# Tuning a nanobody against a BrnT family toxin

Target, a bacterial BrnT family toxin: MDFEWDEKKELANKKKHGVSFLEASEVFADELSSCVRDPDHSDEEERFLLFGASLKGNFLVVSFTERLETIRIISARPMTRLERNTYEQ

Starting nanobody (VHH): QVQLQESGGGLVQAGGSLRLSCAASGTTVSKNAMGWYRQAPGKEREFVATILRIGLTAYADSVKGRFTISRDNAKNTVYLQMNSLKPEDTAVYYCAVVSERGDDAAYWGQGTQVTVSS

Predicted complex (target, then binder):
């Protein structure tokens, strides 16, 4: 599974949320992850949100889209308290 | 030339189950995001479920927990298992190859009617 991202977006995301896209990519290996469609950002392409844990145990929400041979990571942030409560049920 | 043929629709009582099938030709279901959409009379076509190339699945809130999308790569076929059907699920259901560029889908099937009576 190969990942790609915009370097400037990753830097901005890390400054805003404290999450690198490398850590975000780890969520795709979480067997307990949950995927939902993101209708708010599907103007030009289908985007999805992946809810899961990184290897070091951070609960993240990863915005992504599929490309022909890669997964494009668009943004990543910690789950809110409400999201974590829903995810853990 | 991509062709998607849905089957398995019909009339069923509320609480019942149906399994829709989507046989694909001219494309490989495991190499694309595949989806199910539905359209009730007088309404816009709406998203139901998708299965991504990498195998993750996503569902509309209205069907989550009741519907399951799957694929059989050997048969080049996508399925929608619909359980606990409600009258509100009455619609024409369409199989689709999900577009990378936005817009609802790159290719559509002709649709199969699902009617859920109370």
């Amino acid at each position: 599974m190969d990942f790609e991202w915009d370097e400037k977006k990753e830097l901005a995301n890390k400054k805003k949320h404290g999450v690198s896209f490398l850590e975000a990519s780890e969520v795709f290996a979480d067997e307990l992850s949950s995927c939902v469609r993101d209708p708010d950002h599907s103007d030009e392409e289908e985007r999805f949100l992946l809810f899961g844990a990184s290897l070091k145990g951070n609960f993240l929400v990863v915005s992504f889209t599929e490309r022909l041979e890669t997964i494009r990571i668009i943004s990543a942030r910690p789950m809110t308290r409400l999201e974590r409560n829903t995810y853990e049920q | 030339q991509v062709q998607l043929q849905e089957s398995g629709g019909g009339l069923v009582q509320a609480g019942g189950s149906l399994r829709l099938s989507c046989a694909a030709s001219g494309t490989t279901v495991s190499k694309n995001a595949m989806g199910w959409y539905r359209q009730a009379p007088g309404k816009e076509r709406e998203f139901v479920a998708t299965i991504l190339r990498i195998g993750l699945t996503a569902y509309a809130d209205s069907v989550k927990g009741r519907f399951t999308i799957s694929r059989d790569n050997a048969k080049n076929t996508v399925y929608l298992q619909m359980n606990s059907l409600k009258p509100e699920d009455t619609a024409v259901y369409y199989c689709a190859v999900v577009s990378e560029r936005g817009d609802d889908a790159a290719y559509w099937g002709q649709g199969t009617q699902v009617t859920v009576s109370s």

The site centres on the target's strands, which carry hydrophobic C35, V36, F48, L50, F64 and I71 alongside charged R37 and E66. F28 lies on a helix, and loops supply R67, L68 and an acidic run from D43 to E46. The starting nanobody meets this surface mainly through CDR2, with help from CDR3 and framework F47.

All structures and outcomes here are computed, so the effects on binding, however believable, remain unmeasured predictions. Residues are numbered sequentially along each chain, without an antibody numbering scheme. Every swap is in the nanobody, and each trial is compared with the template, the best design up to that point.

## Trial 1: A58S and E100G

With A58S in CDR2 and E100G in CDR3, the nanobody is far less likely to bind, by the model. In the template, A58 rests against target C35, V36 and F48, while E100 lies along target R67 and hydrogen-bonds to the backbone of L68. Serine adds polarity at a hydrophobic contact, and glycine removes a side chain. The variant has no reliable placement on the target, and either swap could be responsible.

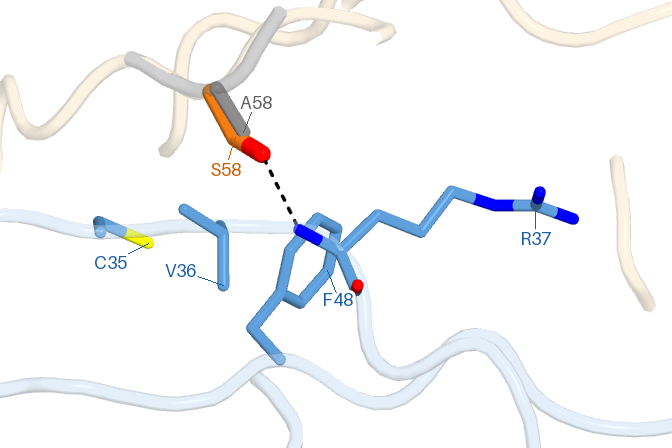
A58S near target C35, V36, R37 and F48, with the old side chain gray, the new one orange and target residues blue. In every panel, a dashed line is a polar contact in that particular model; some don't hold up in repeat predictions, and the text doesn't count them.

## Trial 2: A58S

A58S alone also leaves the design far less likely to bind in the model. No dependable complex emerges, so this swap suffices for a large loss without E100G. One inference is that a hydroxyl beside target C35, V36 and F48 gives up water without enough packing in return.

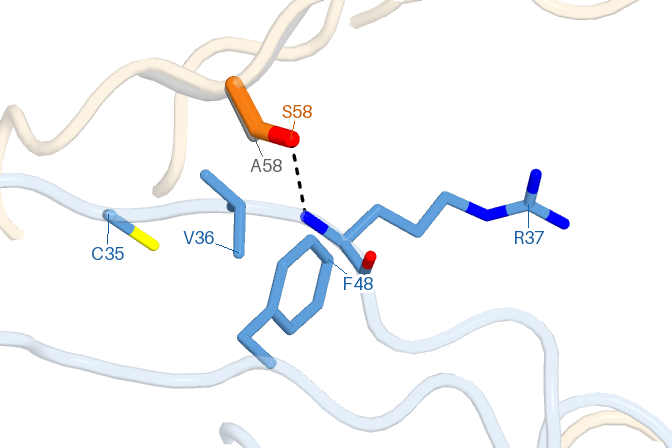
A58S beside target C35, V36, R37 and F48.

## Trial 3: T50V, L52N, R53Y and V98R

The model rates the combination of T50V, L52N, R53Y and V98R far less likely to bind. In the template's CDR2, T50 touches target F48, L52 sits against F48, F64 and E66, and R53 hydrogen-bonds to E66 and the backbone of R67, L68 and T70. V98, in CDR3, meets target E46. The variant's position is uncertain. Polar asparagine seems ill suited to the phenylalanines, and tyrosine cannot reproduce arginine's bonding, but no swap is isolated.

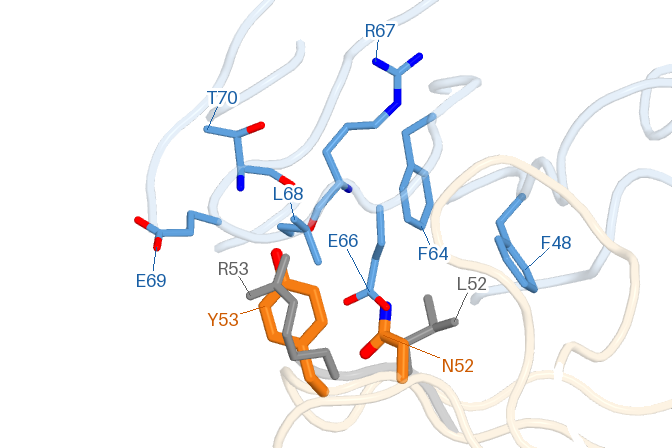
R53Y and L52N, laid onto the earlier design's pose, with target F48, F64 and E66 through T70.

## Trial 4: R53T

R53T makes binding much less likely, by the model, and no trustworthy pose remains. The nanobody's arginine is long and donates hydrogen bonds to the target backbone at R67, L68 and T70. Threonine is short and uncharged, and probably cannot reach those partners.

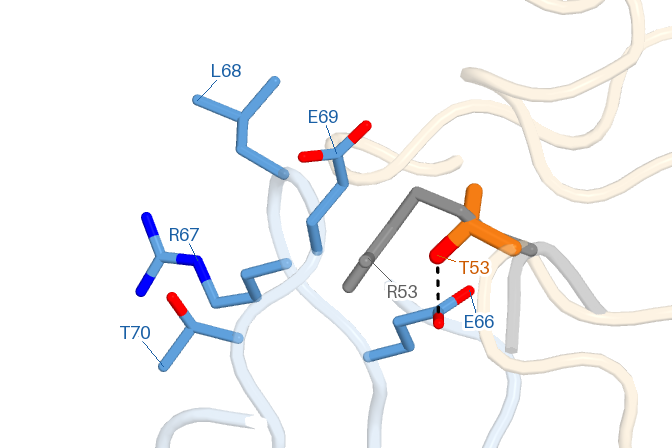
R53T with target E66, R67, L68, E69 and T70.

## Trial 5: L52W and L56R

Together, L52W and L56R give a nanobody that the model finds far less likely to bind. These CDR2 leucines cover hydrophobic surface: L52 on target F48 and F64, L56 on target C35 and L50. The variant cannot be placed with confidence. Tryptophan may be too bulky, or arginine may bury a charge, and the trial cannot tell these apart.

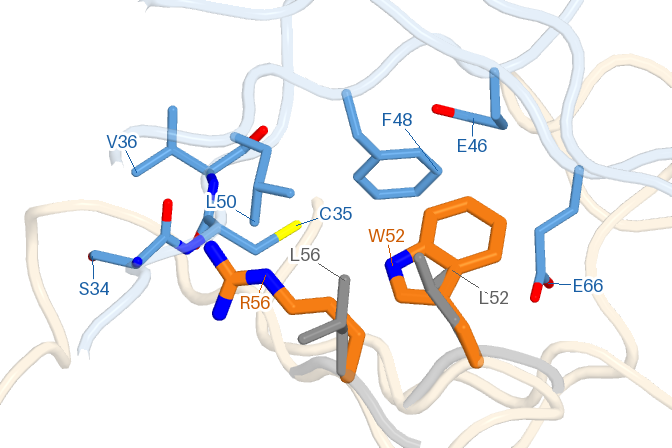
L56R and L52W, laid onto the earlier design's pose, near target C35, F48, L50 and E66.

## Trial 6: G102P

With G102P, the design is more likely to bind, by the model. In CDR3, G102 makes a backbone-to-backbone hydrogen bond with target E44. Proline, which has no backbone NH, rests against E44 instead. Its ring restricts the chain and may steady CDR3 beside the acidic loop. This variant becomes the template.

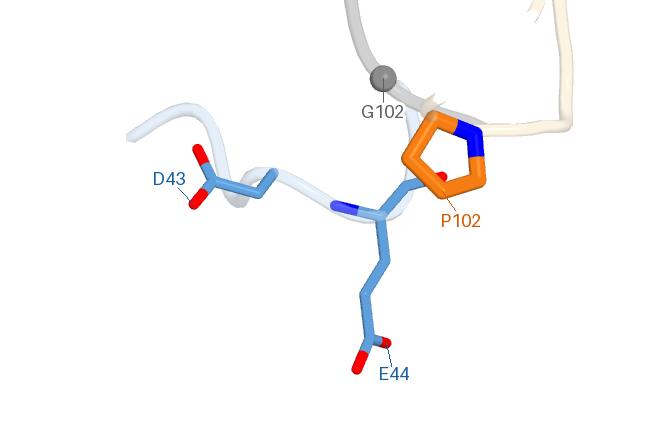
G102P near target D43 and E44, with the old binder laid onto the new pose.

## Trial 7: A58T

A58T leaves this template far less likely to bind, according to the model. Threonine touches the same target residues as alanine, C35, V36 and F48, but the nanobody's P102 loses its contact with target E44. The branched side chain may shift how this particular design sits, though the local contacts do not explain so large a loss.

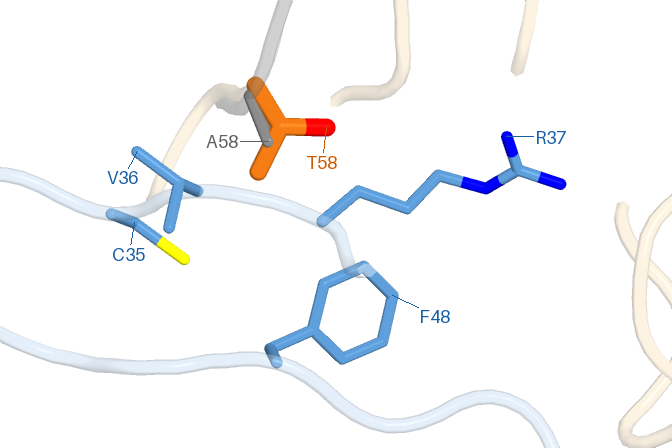
A58T against target C35, V36, R37 and F48.

## Trial 8: A33R and E100D

The pair A33R and E100D is far more likely to bind, by the model. In CDR1, A33 only grazes target E66, whereas R33 forms a salt bridge with it and lies against F48. E100 makes only glancing contacts in this template, while D100 gains a backbone-to-backbone hydrogen bond with target E46.

The neighbours adjust too. The nanobody's R53 gains a salt bridge to E66 and gives up its bonds to the R67 and T70 backbone. P102 picks up target H41 and D43, and T50 leaves F48. Arginine plausibly suits an acid next to an aromatic ring, offering charge to one and packing to the other, but the credit belongs to the pair. Both swaps enter the template.

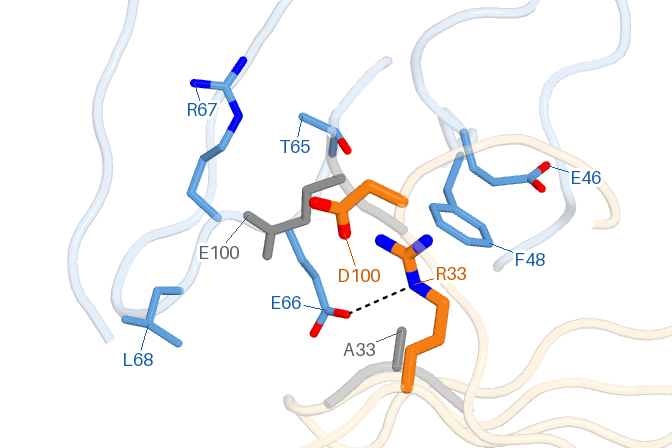
E100D and A33R with target E46, F48, E66 and neighbouring residues.

## Trial 9: L52I, I54F, R101K and P102E

Combining L52I, I54F, R101K and P102E makes the nanobody far less likely to bind in the model. I52 keeps leucine's partners. F54 retains target M1 and I71 and adds T70, but loses F28 and the backbone hydrogen bond to E66. In CDR3, K101 only brushes target E44, where arginine packed. E102 keeps just E46 of proline's partners, and D100 ends up near target E45. Poorer CDR2 fit and repulsion between acids may both contribute.

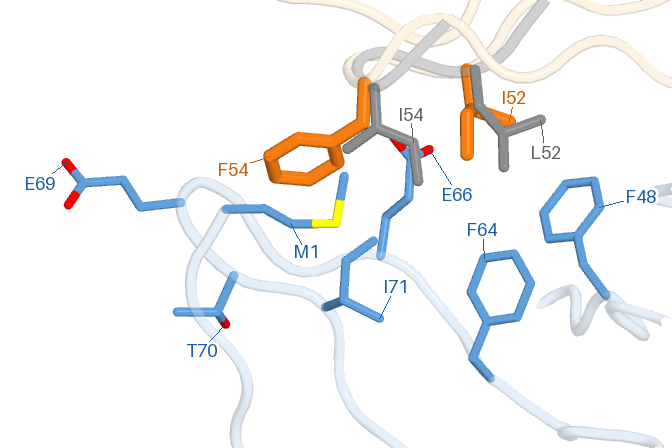
I54F and L52I among target M1, F48, F64, E66 and I71.

## Trial 10: K31R, A58S, D100G and P102G

By the model, K31R, A58S, D100G and P102G together make binding far less likely. Position 31 in CDR1 has no lasting contact either way, and S58 keeps target V36 while adding a hydrogen bond to the R37 backbone. G100 loses the backbone bond to target E46, and G102 all but leaves the acidic loop. The nanobody's R33 gains a salt bridge to E46, while R53 trades its bridge to E66 for a bond to the R67 backbone. The glycines may loosen CDR3, although A58S was costly on its own earlier.

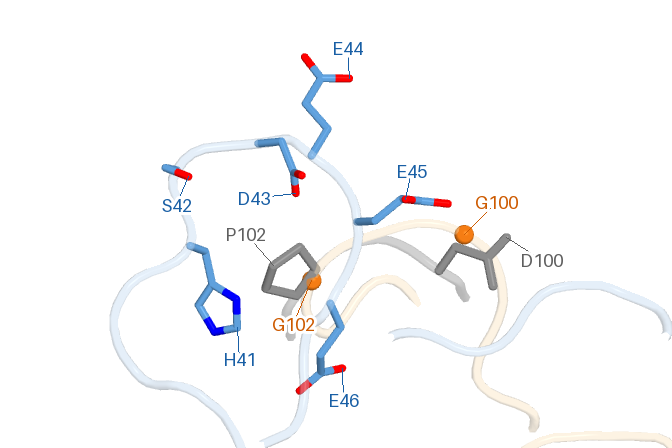
P102G and D100G beside the target stretch from H41 to E46.

## Trial 11: L52M and R53K

L52M with R53K is much less likely to bind, by the model. Methionine keeps target F48, F64 and E66. Lysine retains its packing and backbone hydrogen bond with E66 and bonds to the backbone of R67 and L68, but the salt bridge disappears. The nanobody's L56 also slips off target L50. A positive charge at 53 may not be enough, though the more flexible methionine could also be responsible.

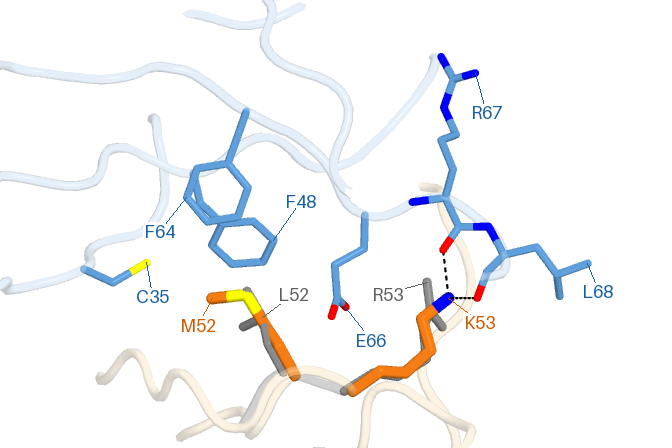
L52M and R53K near target F48, F64, E66, R67 and L68.

## Trial 12: R33Y and L56F

After R33Y and L56F, the model judges the design far less likely to bind. It finds no convincing pose. Tyrosine cannot replace the salt bridge from R33 to target E66, and a rigid phenylalanine may fit poorly where L56 nestles against target F28, C35 and L50. Their separate effects are unknown.

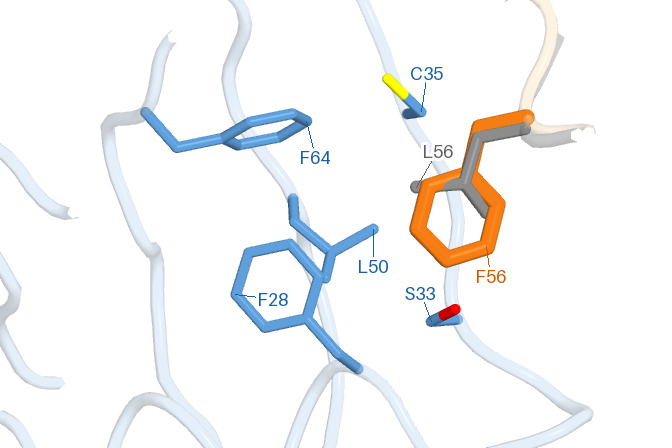
L56F with target F28, S33, C35, L50 and F64.

## Trial 13: T28S and A58T

With T28S and A58T, the nanobody is about as likely to bind as the template, by the model. Its position 28, in CDR1, stays clear of the target. A58 now packs only on target V36, and threonine extends that to C35 and F48, while P102 loses target D43. The changed fit after trial 8 may leave room for threonine. The template is kept.

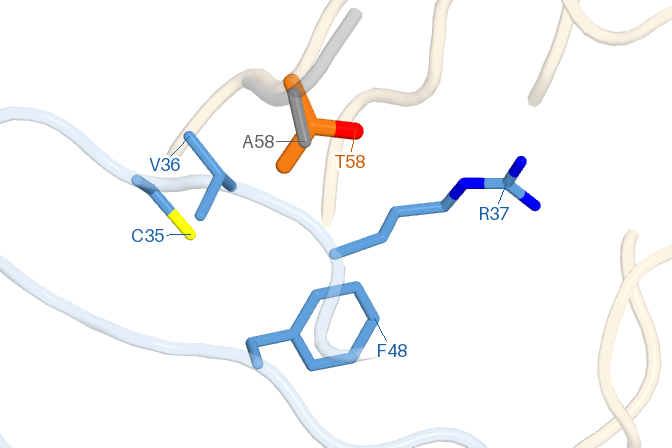
A58T near target C35, V36, R37 and F48.

## Trial 14: A58T

On its own, A58T leaves the modelled likelihood of binding essentially unchanged. Threonine reaches target C35, R37 and F48 as well as V36, yet the wider contact brings no clear gain, and the template stays. The same swap was very costly in trial 7, so its effect depends on the rest of the design.

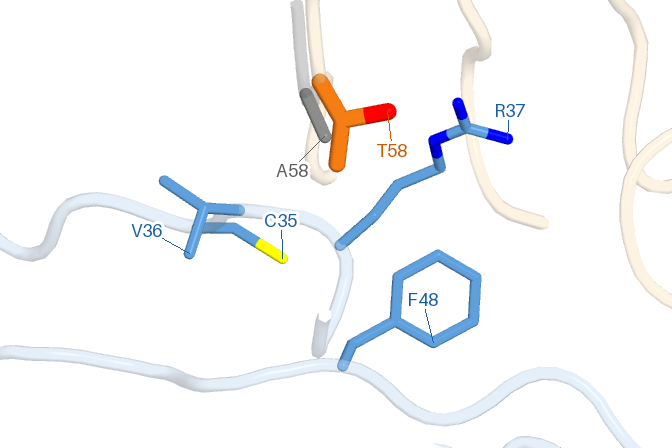
A58T alongside target C35, V36, R37 and F48.

## Trial 15: K31R and A58T

K31R plus A58T is neither clearly more nor less likely to bind, by the model. T58 again covers target C35, V36 and F48. Neither lysine nor arginine at 31 holds a contact with the target, which fits the lack of effect. Neither swap is adopted here.

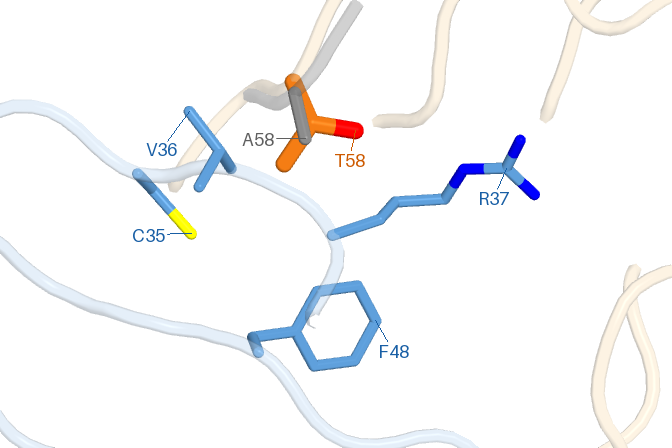
A58T with target C35, V36, R37 and F48.

## Trial 16: K31R, A58T, V98L and S99T

The set K31R, A58T, V98L and S99T is more likely to bind, by the model. T58 lies against target C35, V36, R37 and F48, while positions 31, 98 and 99 make no stable contact before or after. Since K31R with A58T was neutral, the difference points to the CDR3 swaps, perhaps in concert with the others. They might help shape the loop, but the contacts do not explain the gain. All four carry forward into the template.

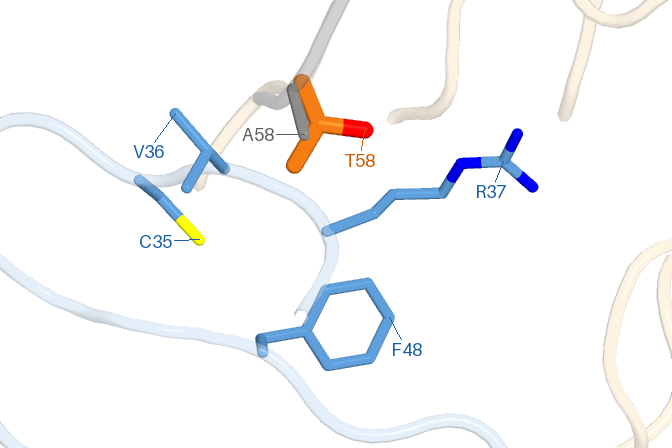
A58T facing target C35, V36, R37 and F48.

## Trial 17: T58W

T58W makes the design far less likely to bind, in the model's estimate. Tryptophan keeps target R37 and F48 but loses C35 and V36, and the nanobody's framework F47 comes away from R37. The large ring probably cannot fit close to the strand and pushes this edge of the interface apart.

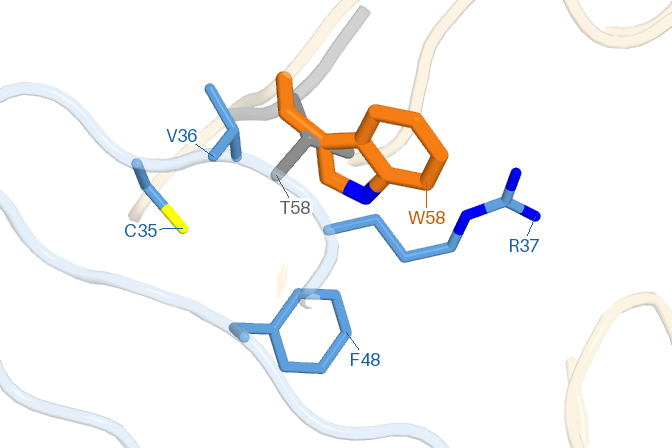
T58W beside target C35, V36, R37 and F48.

## Trial 18: R53E

With R53E, binding is less likely, by the model. The backbone hydrogen bond to target E66 survives, but the salt bridge is gone. Glutamate now lies against target E69, close to the negative charges of both E66 and E69. The nanobody's R31 gains a salt bridge to E69, which may soften the likely repulsion.

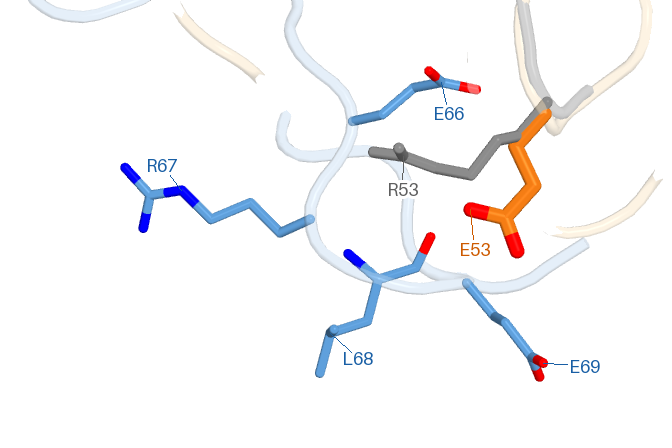
R53E with target E66, R67, L68 and E69.

## Trial 19: R33Y, I54W, L56I and T57I

The model finds R33Y, I54W, L56I and T57I together far less likely to bind. No reliable pose is obtained. Tyrosine removes the charge that R33 offers target E66, and tryptophan adds bulk where I54 meets target F28 and I71. Isoleucine at 56 changes the shape presented to target F28, C35 and L50, while the original T57 only skims C35. The loss cannot be assigned to one swap.

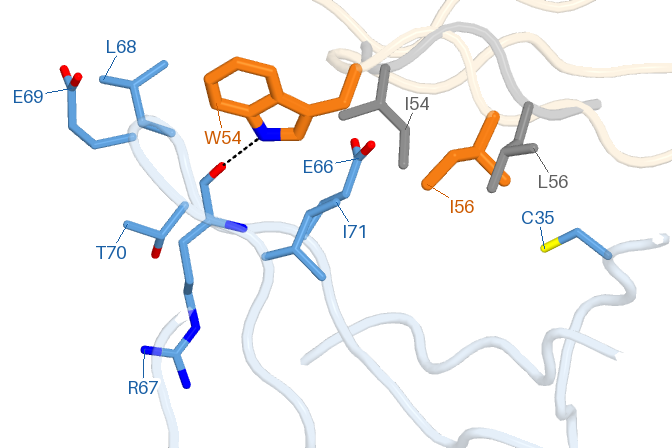
I54W and L56I near target C35 and E66 through I71.

## The final design

The best design overall comes from trial 16 and carries K31R, A33R, A58T, V98L, S99T, E100D and G102P. By the model it is far more likely to bind than the starting nanobody, and its interface is predicted with confidence.

Final nanobody: QVQLQESGGGLVQAGGSLRLSCAASGTTVSRNRMGWYRQAPGKEREFVATILRIGLTTYADSVKGRFTISRDNAKNTVYLQMNSLKPEDTAVYYCAVLTDRPDDAAYWGQGTQVTVSS

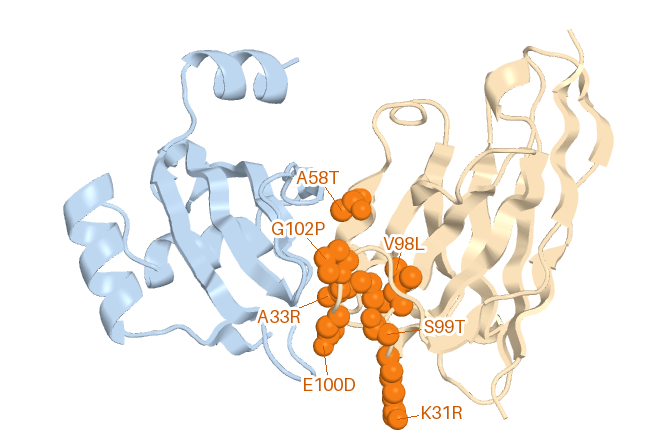
The whole final complex, with the target pale blue, the binder pale orange and side chains that differ from the start as orange spheres.

## What this target wants

The predictions favor positive charge around target E66, supplied by nanobody R33 and R53, with R33 also resting on target F48. Every variant that replaced either arginine lost ground, though only position 53 was tested alone.

On the hydrophobic surface, they favor medium aliphatic side chains in CDR2: L52 on target F48 and F64, I54 on F28 and I71, and L56 on F28, C35 and L50. Aromatic, polar and even similar replacements all came in losing combinations, so their individual costs are uncertain. Position 58 suits a small residue, either alanine or, once R33 and D100 are present, threonine.

Along the target's acidic loop, the predictions favor proline at 102, packed against D43, E45 and E46, and a backbone hydrogen bond from D100 to E46. Nanobody F47 and D103 hold target R37 through packing and a salt bridge, respectively. The clearest things to avoid are serine or tryptophan at 58 and a short or acidic side chain at 53, with weaker evidence against glycine at 100 and glutamate at 102.